A leucine in one of the target's helices sat where two helices of the starting binder came together on its surface, with a phenylalanine beside it and a group of aspartates nearby. The target was a polymerase nucleotidyl transferase domain-containing protein from Candidatus Magasanikbacteria, possibly just one domain of it, and the binder was a helical miniprotein of 72 residues. Every structure and binding effect here came from a predictive model, and none was measured.

Target sequence: MNIQVTQLKKRAIPTLKKYGVRGAFVFGSFSRGDFTKKSDVDLLIDFPPGASLFDAIGLQHELEKKLGRDVDVVSKRGIKPRFAKYIEGDLIRIL

Starting binder: MSEEKERRKEEIIRQLYDLLARLRDPDLDYDEAKEIRREIVKLVRKAMRQYPPDDDSYNPVFKEIWRVLQEQ

Folding the sequences together gives this model.
């Protein structure tokens, strides 16, 4: 796990736990280590049963504040098959 | 005033359904889908700020957005 993902994990964990998520993974440029100062943080989130759109939007908003970057929250259940190949090699579990 | 508020609400709902239709395009690449999701989030946040959570007019489109993002 690269140092930037380790620092991201430390900053994000309290918020992830607050929302009761069952799992969280970093992918994309942060996982690969080729991000820039303007890069989004891409997160795959395993939401608990009963979670709603408001939970997803609230989580994304709070993480953006904590991380000082745009965050893209993607539901683990919502990954289309054609995107799975793009993501699977990149996943780093942070929760 | 009331008419204009209802017109803006109807426009937001229409825009959300249009974005959902675009998100279902089988030819989207990952970055295109990401941009559409970001637009959806912006509009939902706008709706939530202007129309409090007890406004039932958004419930059908919010449920459909969540279904598309979770249960496809």
């Amino acid at each position: 796990m690269n140092i930037q993902v380790t620092q991201l994990k430390k900053r994000a964990i309290p918020t992830l736990k607050k929302y009761g998520v069952r799992g969280a993974f970093v992918f994309g440029s942060f996982s690969r280590g080729d991000f820039t100062k303007k890069s989004d943080v891409d997160l795959l989130i395993d939401f608990p049963p009963g979670a709603s759109l408001f939970d997803a939007i609230g989580l994304q908003h709070e993480l953006e504040k904590k991380l000082g970057r745009d965050v893209d929250v993607v539901s683990k259940r919502g990954i289309k098959p054609r995107f799975a190949k793009y993501i699977e090699g990149d996943l780093i579990r942070i929760l | 005033m009331s008419e204009e508020k209802e017109r803006r609400k109807e426009e937001i709902i229409r825009q959300l359904y249009d974005l959902l239709a675009r998100l279902r395009d089988p030819d989207l690449d990952y970055d295109e889908a990401k941009e559409i999701r970001r637009e959806i989030v912006k509009l939902v946040r706008k709706a939530m700020r202007q129309y409090p959570p007890d406004d039932d007019s958004y419930n059908p489109v919010f449920k459909e957005i969540w279904r598309v993002l979770q249960e496809q």

That leucine was the target's L53. The binder's third helix covered it, its second helix ran past the target's I57, aspartates and F83, and the loop before the second helix met the target's R82. Each trial edited the best design so far, initially the starting binder.

Trial 1 changed K to R at position 34 and W to R at position 66, and predicted affinity fell. In the third helix, W66 had lain against the target's F47, A51, S52, L53 and A56 and hydrogen bonded to the A51 backbone. Arginine reached only the target's F54, and the pose shifted. In the second helix, R34 lost lysine's salt bridges to the target's D40 and D42. Either loss could have mattered.

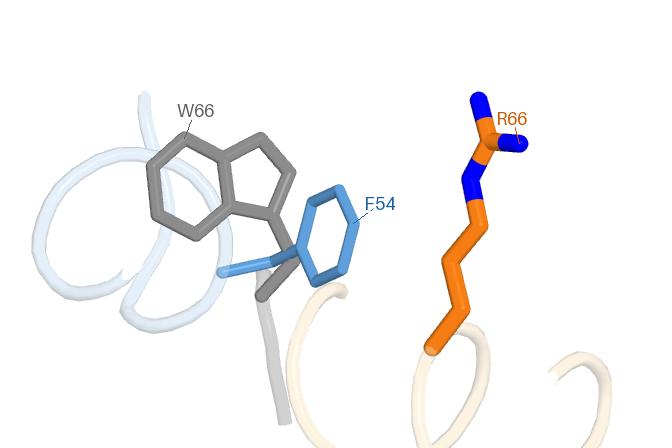
W to R at position 66 near the target's F54, with the old binder laid onto the new pose, the old side chain gray, the new one orange and target residues blue. Dashes in these pictures mark polar contacts in a single prediction; the discussion ignores those that don't recur across predictions.

Trial 2, Y to V at position 30 and K to H at position 34, was expected to give a much weaker binder. The model could not place it reliably. Valine was probably too small to cover the target's F27, F83, Y86 and I87 as tyrosine had, while mostly neutral histidine would be a poor partner for aspartates.

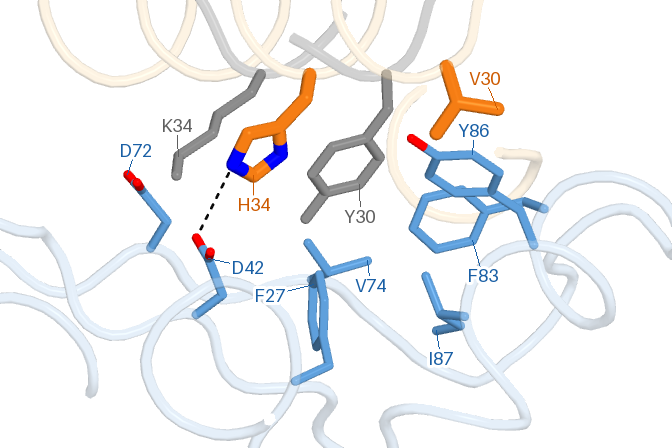
Y to V at position 30 and K to H at position 34, with the target's F27, D42, D72 and F83.

In trial 3, D to M at position 27 and W to Y at position 66 were predicted to destabilize the complex greatly. Tyrosine still met the target's A51, S52 and L53, but lost F47, A56 and the backbone hydrogen bond, suggesting that a single ring could not fill the site. Loop position 27 had little contact before or after.

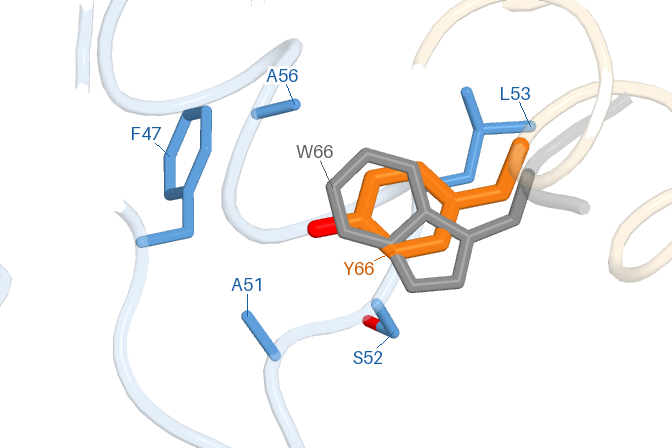
W to Y at position 66, with the target's F47, A51, S52, L53 and A56.

Trial 4 combined R to Y at position 45, Q to K at position 70 and E to I at position 71, with a negative predicted effect. In the second helix, Y45 stayed against the target's I57 and H61 but gave up the salt bridge to E64. Near the binder's C terminus, K70 lost the hydrogen bond to the target's S75 and brought positive charge toward its R77. I71 only brushed the surface.

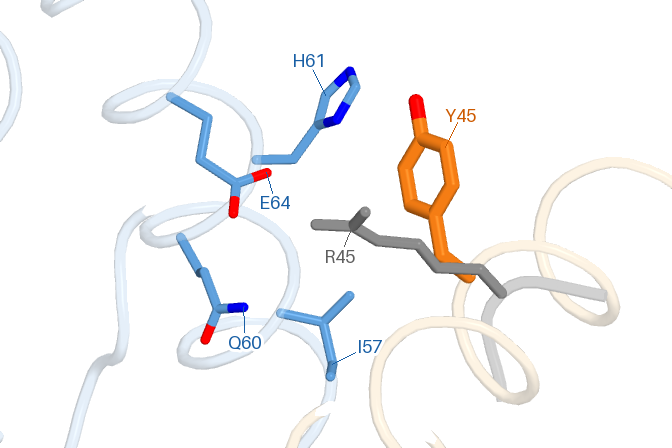
R to Y at position 45, with the target's I57, Q60, H61 and E64.

Predicted affinity fell sharply in trial 5, which made R to I at position 37, V to N at position 44 and I to Y at position 65. No dependable pose emerged. The edits removed the second helix's R37 salt bridge to the target's D72, and put a polar amide and a bulky ring where aliphatic side chains had met the target's L53.

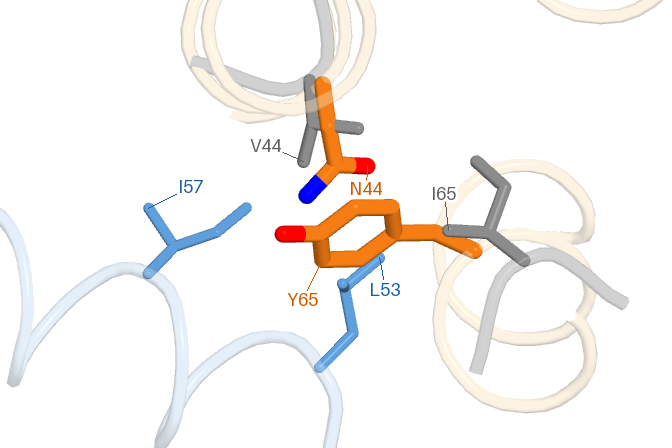
V to N at position 44 and I to Y at position 65, laid onto the earlier pose, with the target's L53 and I57.

Trial 6 made R to G at position 24, Y to F at position 30 and R to L at position 37, and the predicted effect was strongly negative. F30 kept tyrosine's nonpolar contacts, whereas L37 no longer engaged the target. The binder's R38 switched from the target's D70 to D72, and its K34 lost the bridge to the target's D40. Disturbed charge pairing was a plausible cause, though glycine may also have loosened the first helix.

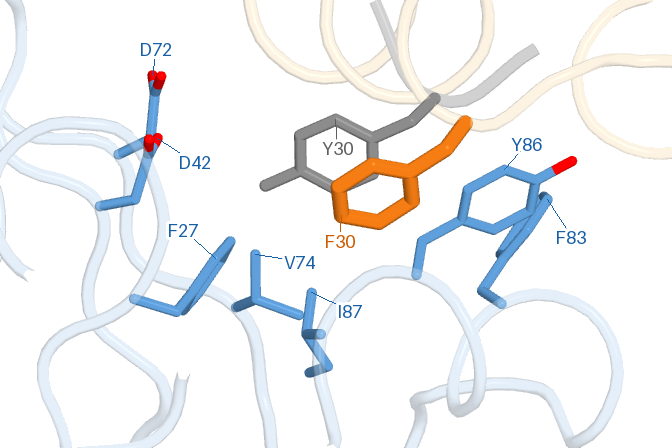
Y to F at position 30, with the target's F27, F83, Y86 and I87.

Trial 7, R to D at position 38 and I to V at position 65, was expected to yield a weaker binder. From the second helix, R38 had paired with the target's D40 and D70. Aspartate instead sat close to the target's D40 and D72, where repulsion was likely. V65 still touched the target's L53.

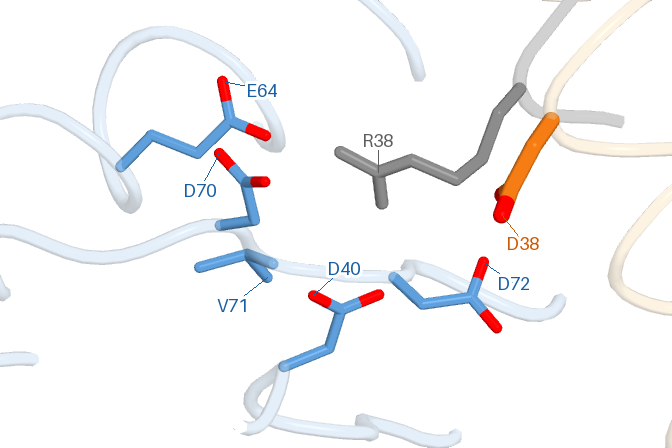
R to D at position 38, with the target's D40, D70 and D72.

Trial 8 brought D to S at position 29, R to K at position 38 and Y to L at position 58, and predicted affinity rose. K38 kept the salt bridge to the target's D40 but not to D70. In the loop, S29 only grazed the target's F83, as aspartate had, and position 58 in the third helix stayed clear of the target. The contacts did not explain the gain. All three edits were carried forward.

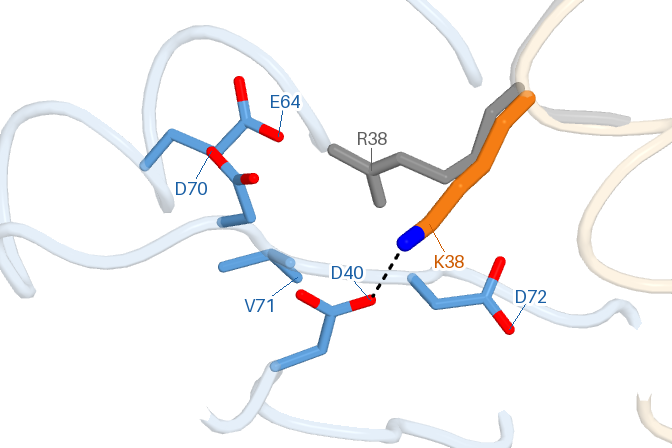
R to K at position 38, with the target's D40, D70 and D72.

In trial 9, L to D at position 28, R to L at position 37 and I to L at position 65 made for a much weaker predicted binder. The loop lost its backbone hydrogen bond from position 28 to the target's R82. L37 again made no lasting contact, and the binder's K34 and K38 both paired with the target's D72, apparently without making up for the arginine. L65 remained against the target's L53.

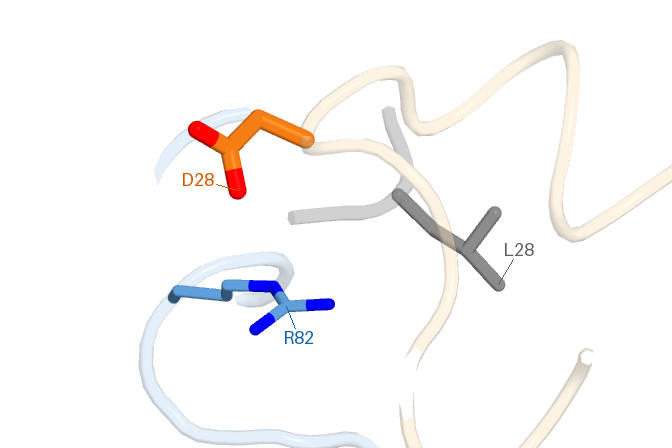
L to D at position 28, with the target's R82.

Trial 10 changed L to F at position 28, W to F at position 66 and L to R at position 69, and was predicted to destabilize the complex severely. Like tyrosine, F66 lost the target's F47, A56 and the A51 hydrogen bond. The loop's backbone bonds from positions 25 and 28 to the target's R82 also disappeared. A new bond from R69, in the third helix, to the target's V73 backbone evidently did not compensate.

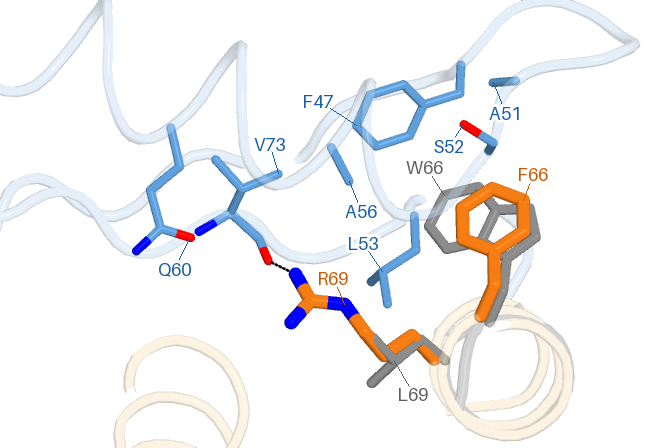
W to F at position 66 and L to R at position 69, with the target's F47, A51, L53, A56 and V73.

The predicted effect of trial 11, L to H at position 23, R to D at position 45 and F to L at position 62, was negative. H23, in the first helix, lost a backbone hydrogen bond to the target's K80. D45 still bonded to the target's H61 but was seemingly too short to reach I57. In the third helix, L62 kept contact with the target's L53 and F54.

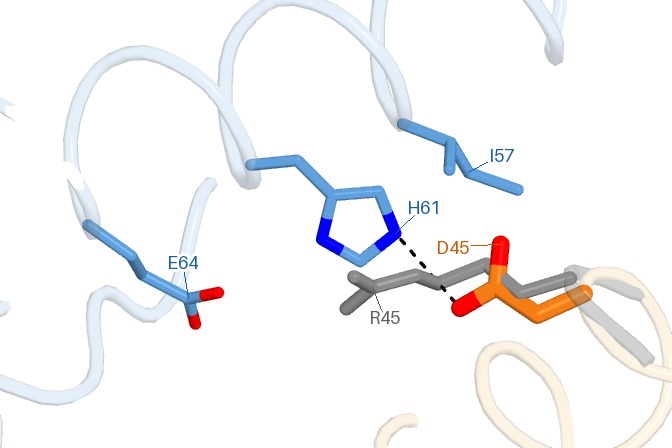
R to D at position 45, with the target's I57, H61 and E64.

Trial 12, Y to W at position 30 and F to A at position 62, was predicted to stabilize the complex. Tryptophan kept the target's F27, F83 and Y86 and added V74, I79 and I87, so the larger ring probably filled this hydrophobic patch better. A62 still touched the target's L53 and F54, while the binder's V44 moved from the former to the latter. Neither edit was tested alone, and both entered the best design so far.

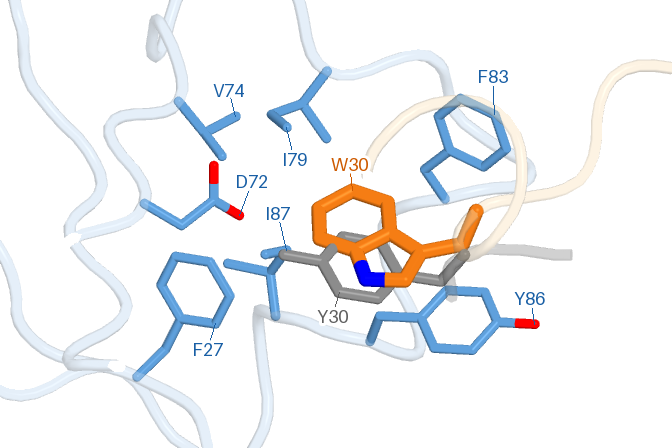
Y to W at position 30, with the target's F27, V74, I79, F83, Y86 and I87.

With R to I at position 37, I to W at position 40 and R to K at position 45, trial 13 saw predicted affinity drop steeply. The binder's placement became uncertain. Its partner for the target's D72 was gone again, and tryptophan in the second helix may have crowded the target's L53, which isoleucine had only skimmed.

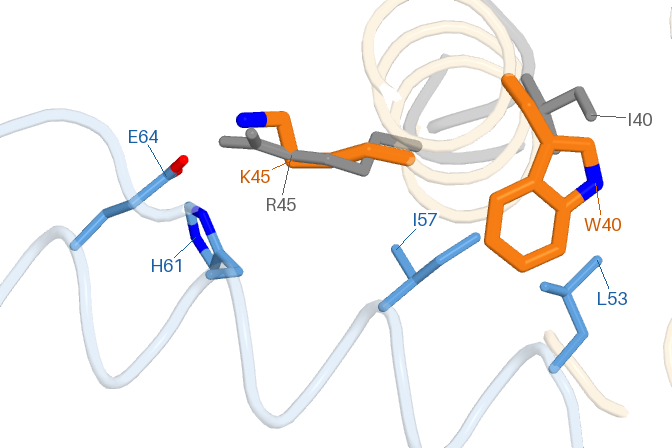
R to K at position 45 and I to W at position 40, laid onto the earlier pose, with the target's L53, I57, H61 and E64.

Trial 14 edited the loop, P to L at position 26 and L to V at position 28, and a weaker binder was expected. Both new residues made backbone hydrogen bonds to the target's R82, but the binder's W30 lost the target's V74 and its A62 lost the target's L53. Removing the rigid proline may have unsettled the fit, though the contacts gave no clear cause.

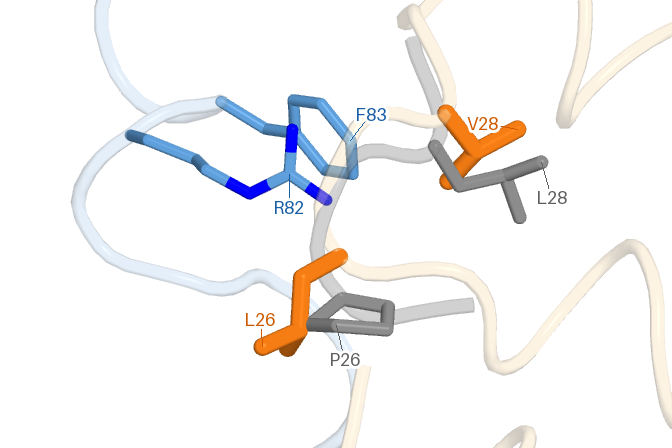
L to V at position 28 and P to L at position 26, with the target's R82 and F83.

Trial 15 made R to D at position 37, V to I at position 41 and Q to H at position 70, with a large negative predicted effect. I41, in the second helix, kept the target's I57 and Q60, and H70 kept the bond to the target's S75 while adding R77 and G78. Suspicion therefore fell on D37, which replaced a salt bridge to the target's D72 with a like charge and made no lasting contact.

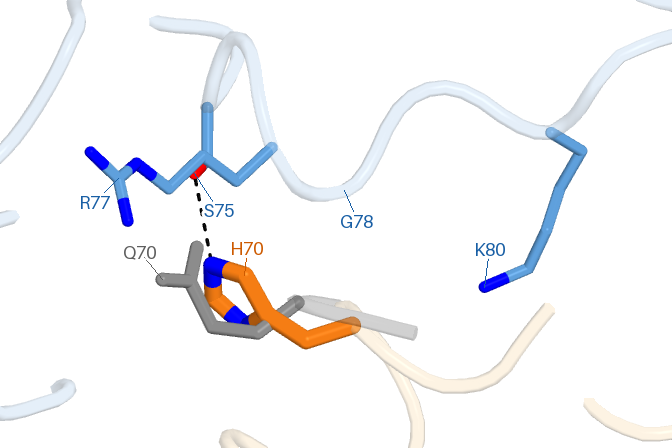
Q to H at position 70, with the target's S75, R77 and G78.

In trial 16, W to I at position 66 and Q to I at position 70 were predicted to destabilize the complex heavily. I66 left the tryptophan's site and met only the target's F54, and I70 lost the bond to the target's S75. With neither side chain able to hydrogen bond, the third helix appeared to have lost its hold.

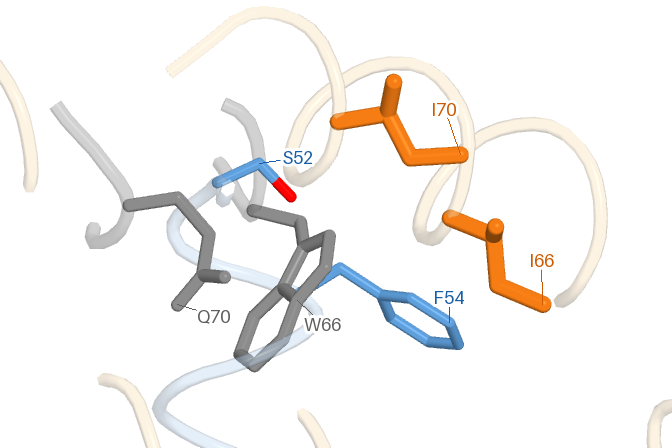
W to I at position 66 and Q to I at position 70, with the old binder laid onto the new pose and the target's S52 and F54.

Trial 17, E to Q at position 10 and S to T at position 29, left predicted affinity essentially unchanged. Position 10, in the first helix, lay outside the interface, and T29 grazed the target's F83 as serine had. Neither edit was kept.

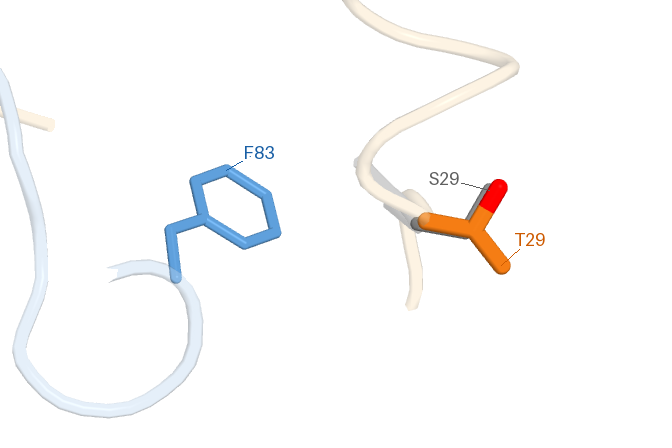
S to T at position 29, with the target's F83.

Trial 18 changed V to S at position 41 and Q to E at position 70, and the predicted effect was positive. S41 traded nonpolar contact with the target's I57 and Q60 for a hydrogen bond to Q60. E70 kept the bond to the target's S75 and added a salt bridge to R77, and the binder's I40 settled against the target's L53. Either new polar pairing could have helped, and both edits were carried forward.

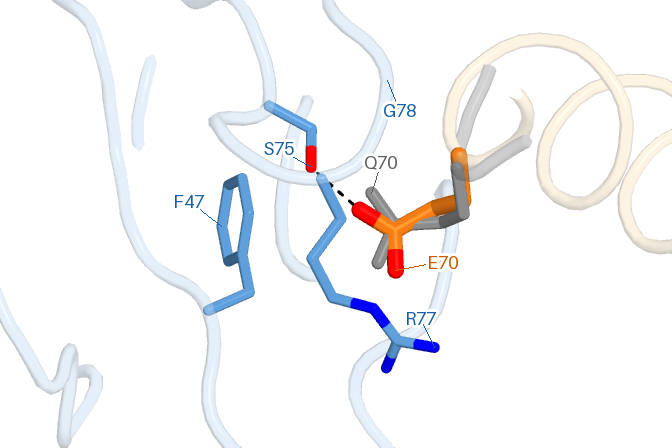
Q to E at position 70, with the target's S75, R77 and G78.

Trial 19, R to L at position 37, A to N at position 62 and V to T at position 68, was expected to give a far weaker binder. The model found no trustworthy arrangement. The bridging arginine for the target's D72 was removed, and polar asparagine replaced the alanine facing the target's L53 and F54. Position 68, in the third helix, had been off the interface.

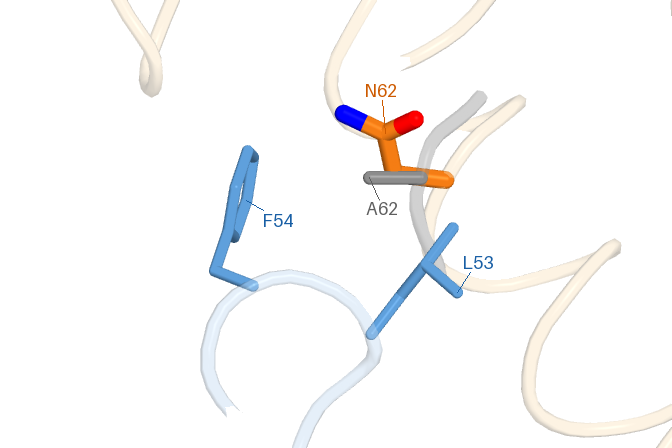
A to N at position 62, with the target's L53 and F54.

The best design overall came from trial 18 and carried the edits of trials 8, 12 and 18. Its interface was confidently modelled, and it was expected to be a much stronger binder than the start.

Final binder: MSEEKERRKEEIIRQLYDLLARLRDPDLSWDEAKEIRKEISKLVRKAMRQYPPDDDSLNPVAKEIWRVLEEQ

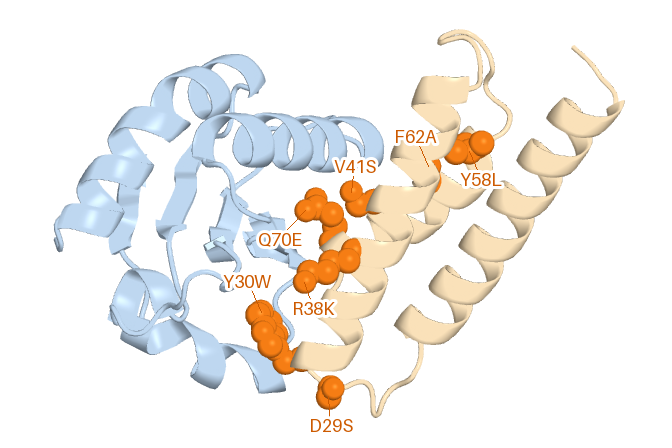
The final complex, with the target pale blue, the binder pale orange and side chains that differ from the start as orange spheres.

The predictions favored two tryptophans on the binder, W30 over the target's F27, V74, I79, F83 and I87, and W66 against the target's F47 to A56 surface, hydrogen bonded to the A51 backbone. Between them they favored positive charge, with the binder's K34, R37 and K38 facing the target's D40, D42 and D72, and its R45 reaching the target's I57, H61 and E64. Around the target's L53 and F54, the preferred binder had aliphatic residues at positions 40, 44, 62 and 65. It also offered S41 to the target's Q60, E70 to the target's S75 and R77, and the backbone of P26 and L28 to the target's R82.

The predictions disfavored every design that replaced the binder's R37 or W66, as well as those with a smaller residue than tyrosine at position 30, aspartate facing the target's aspartates, polar residues against its L53, or substitutions at binder position 28. Because edits always came in groups, these preferences were inferences, best supported where the same loss recurred.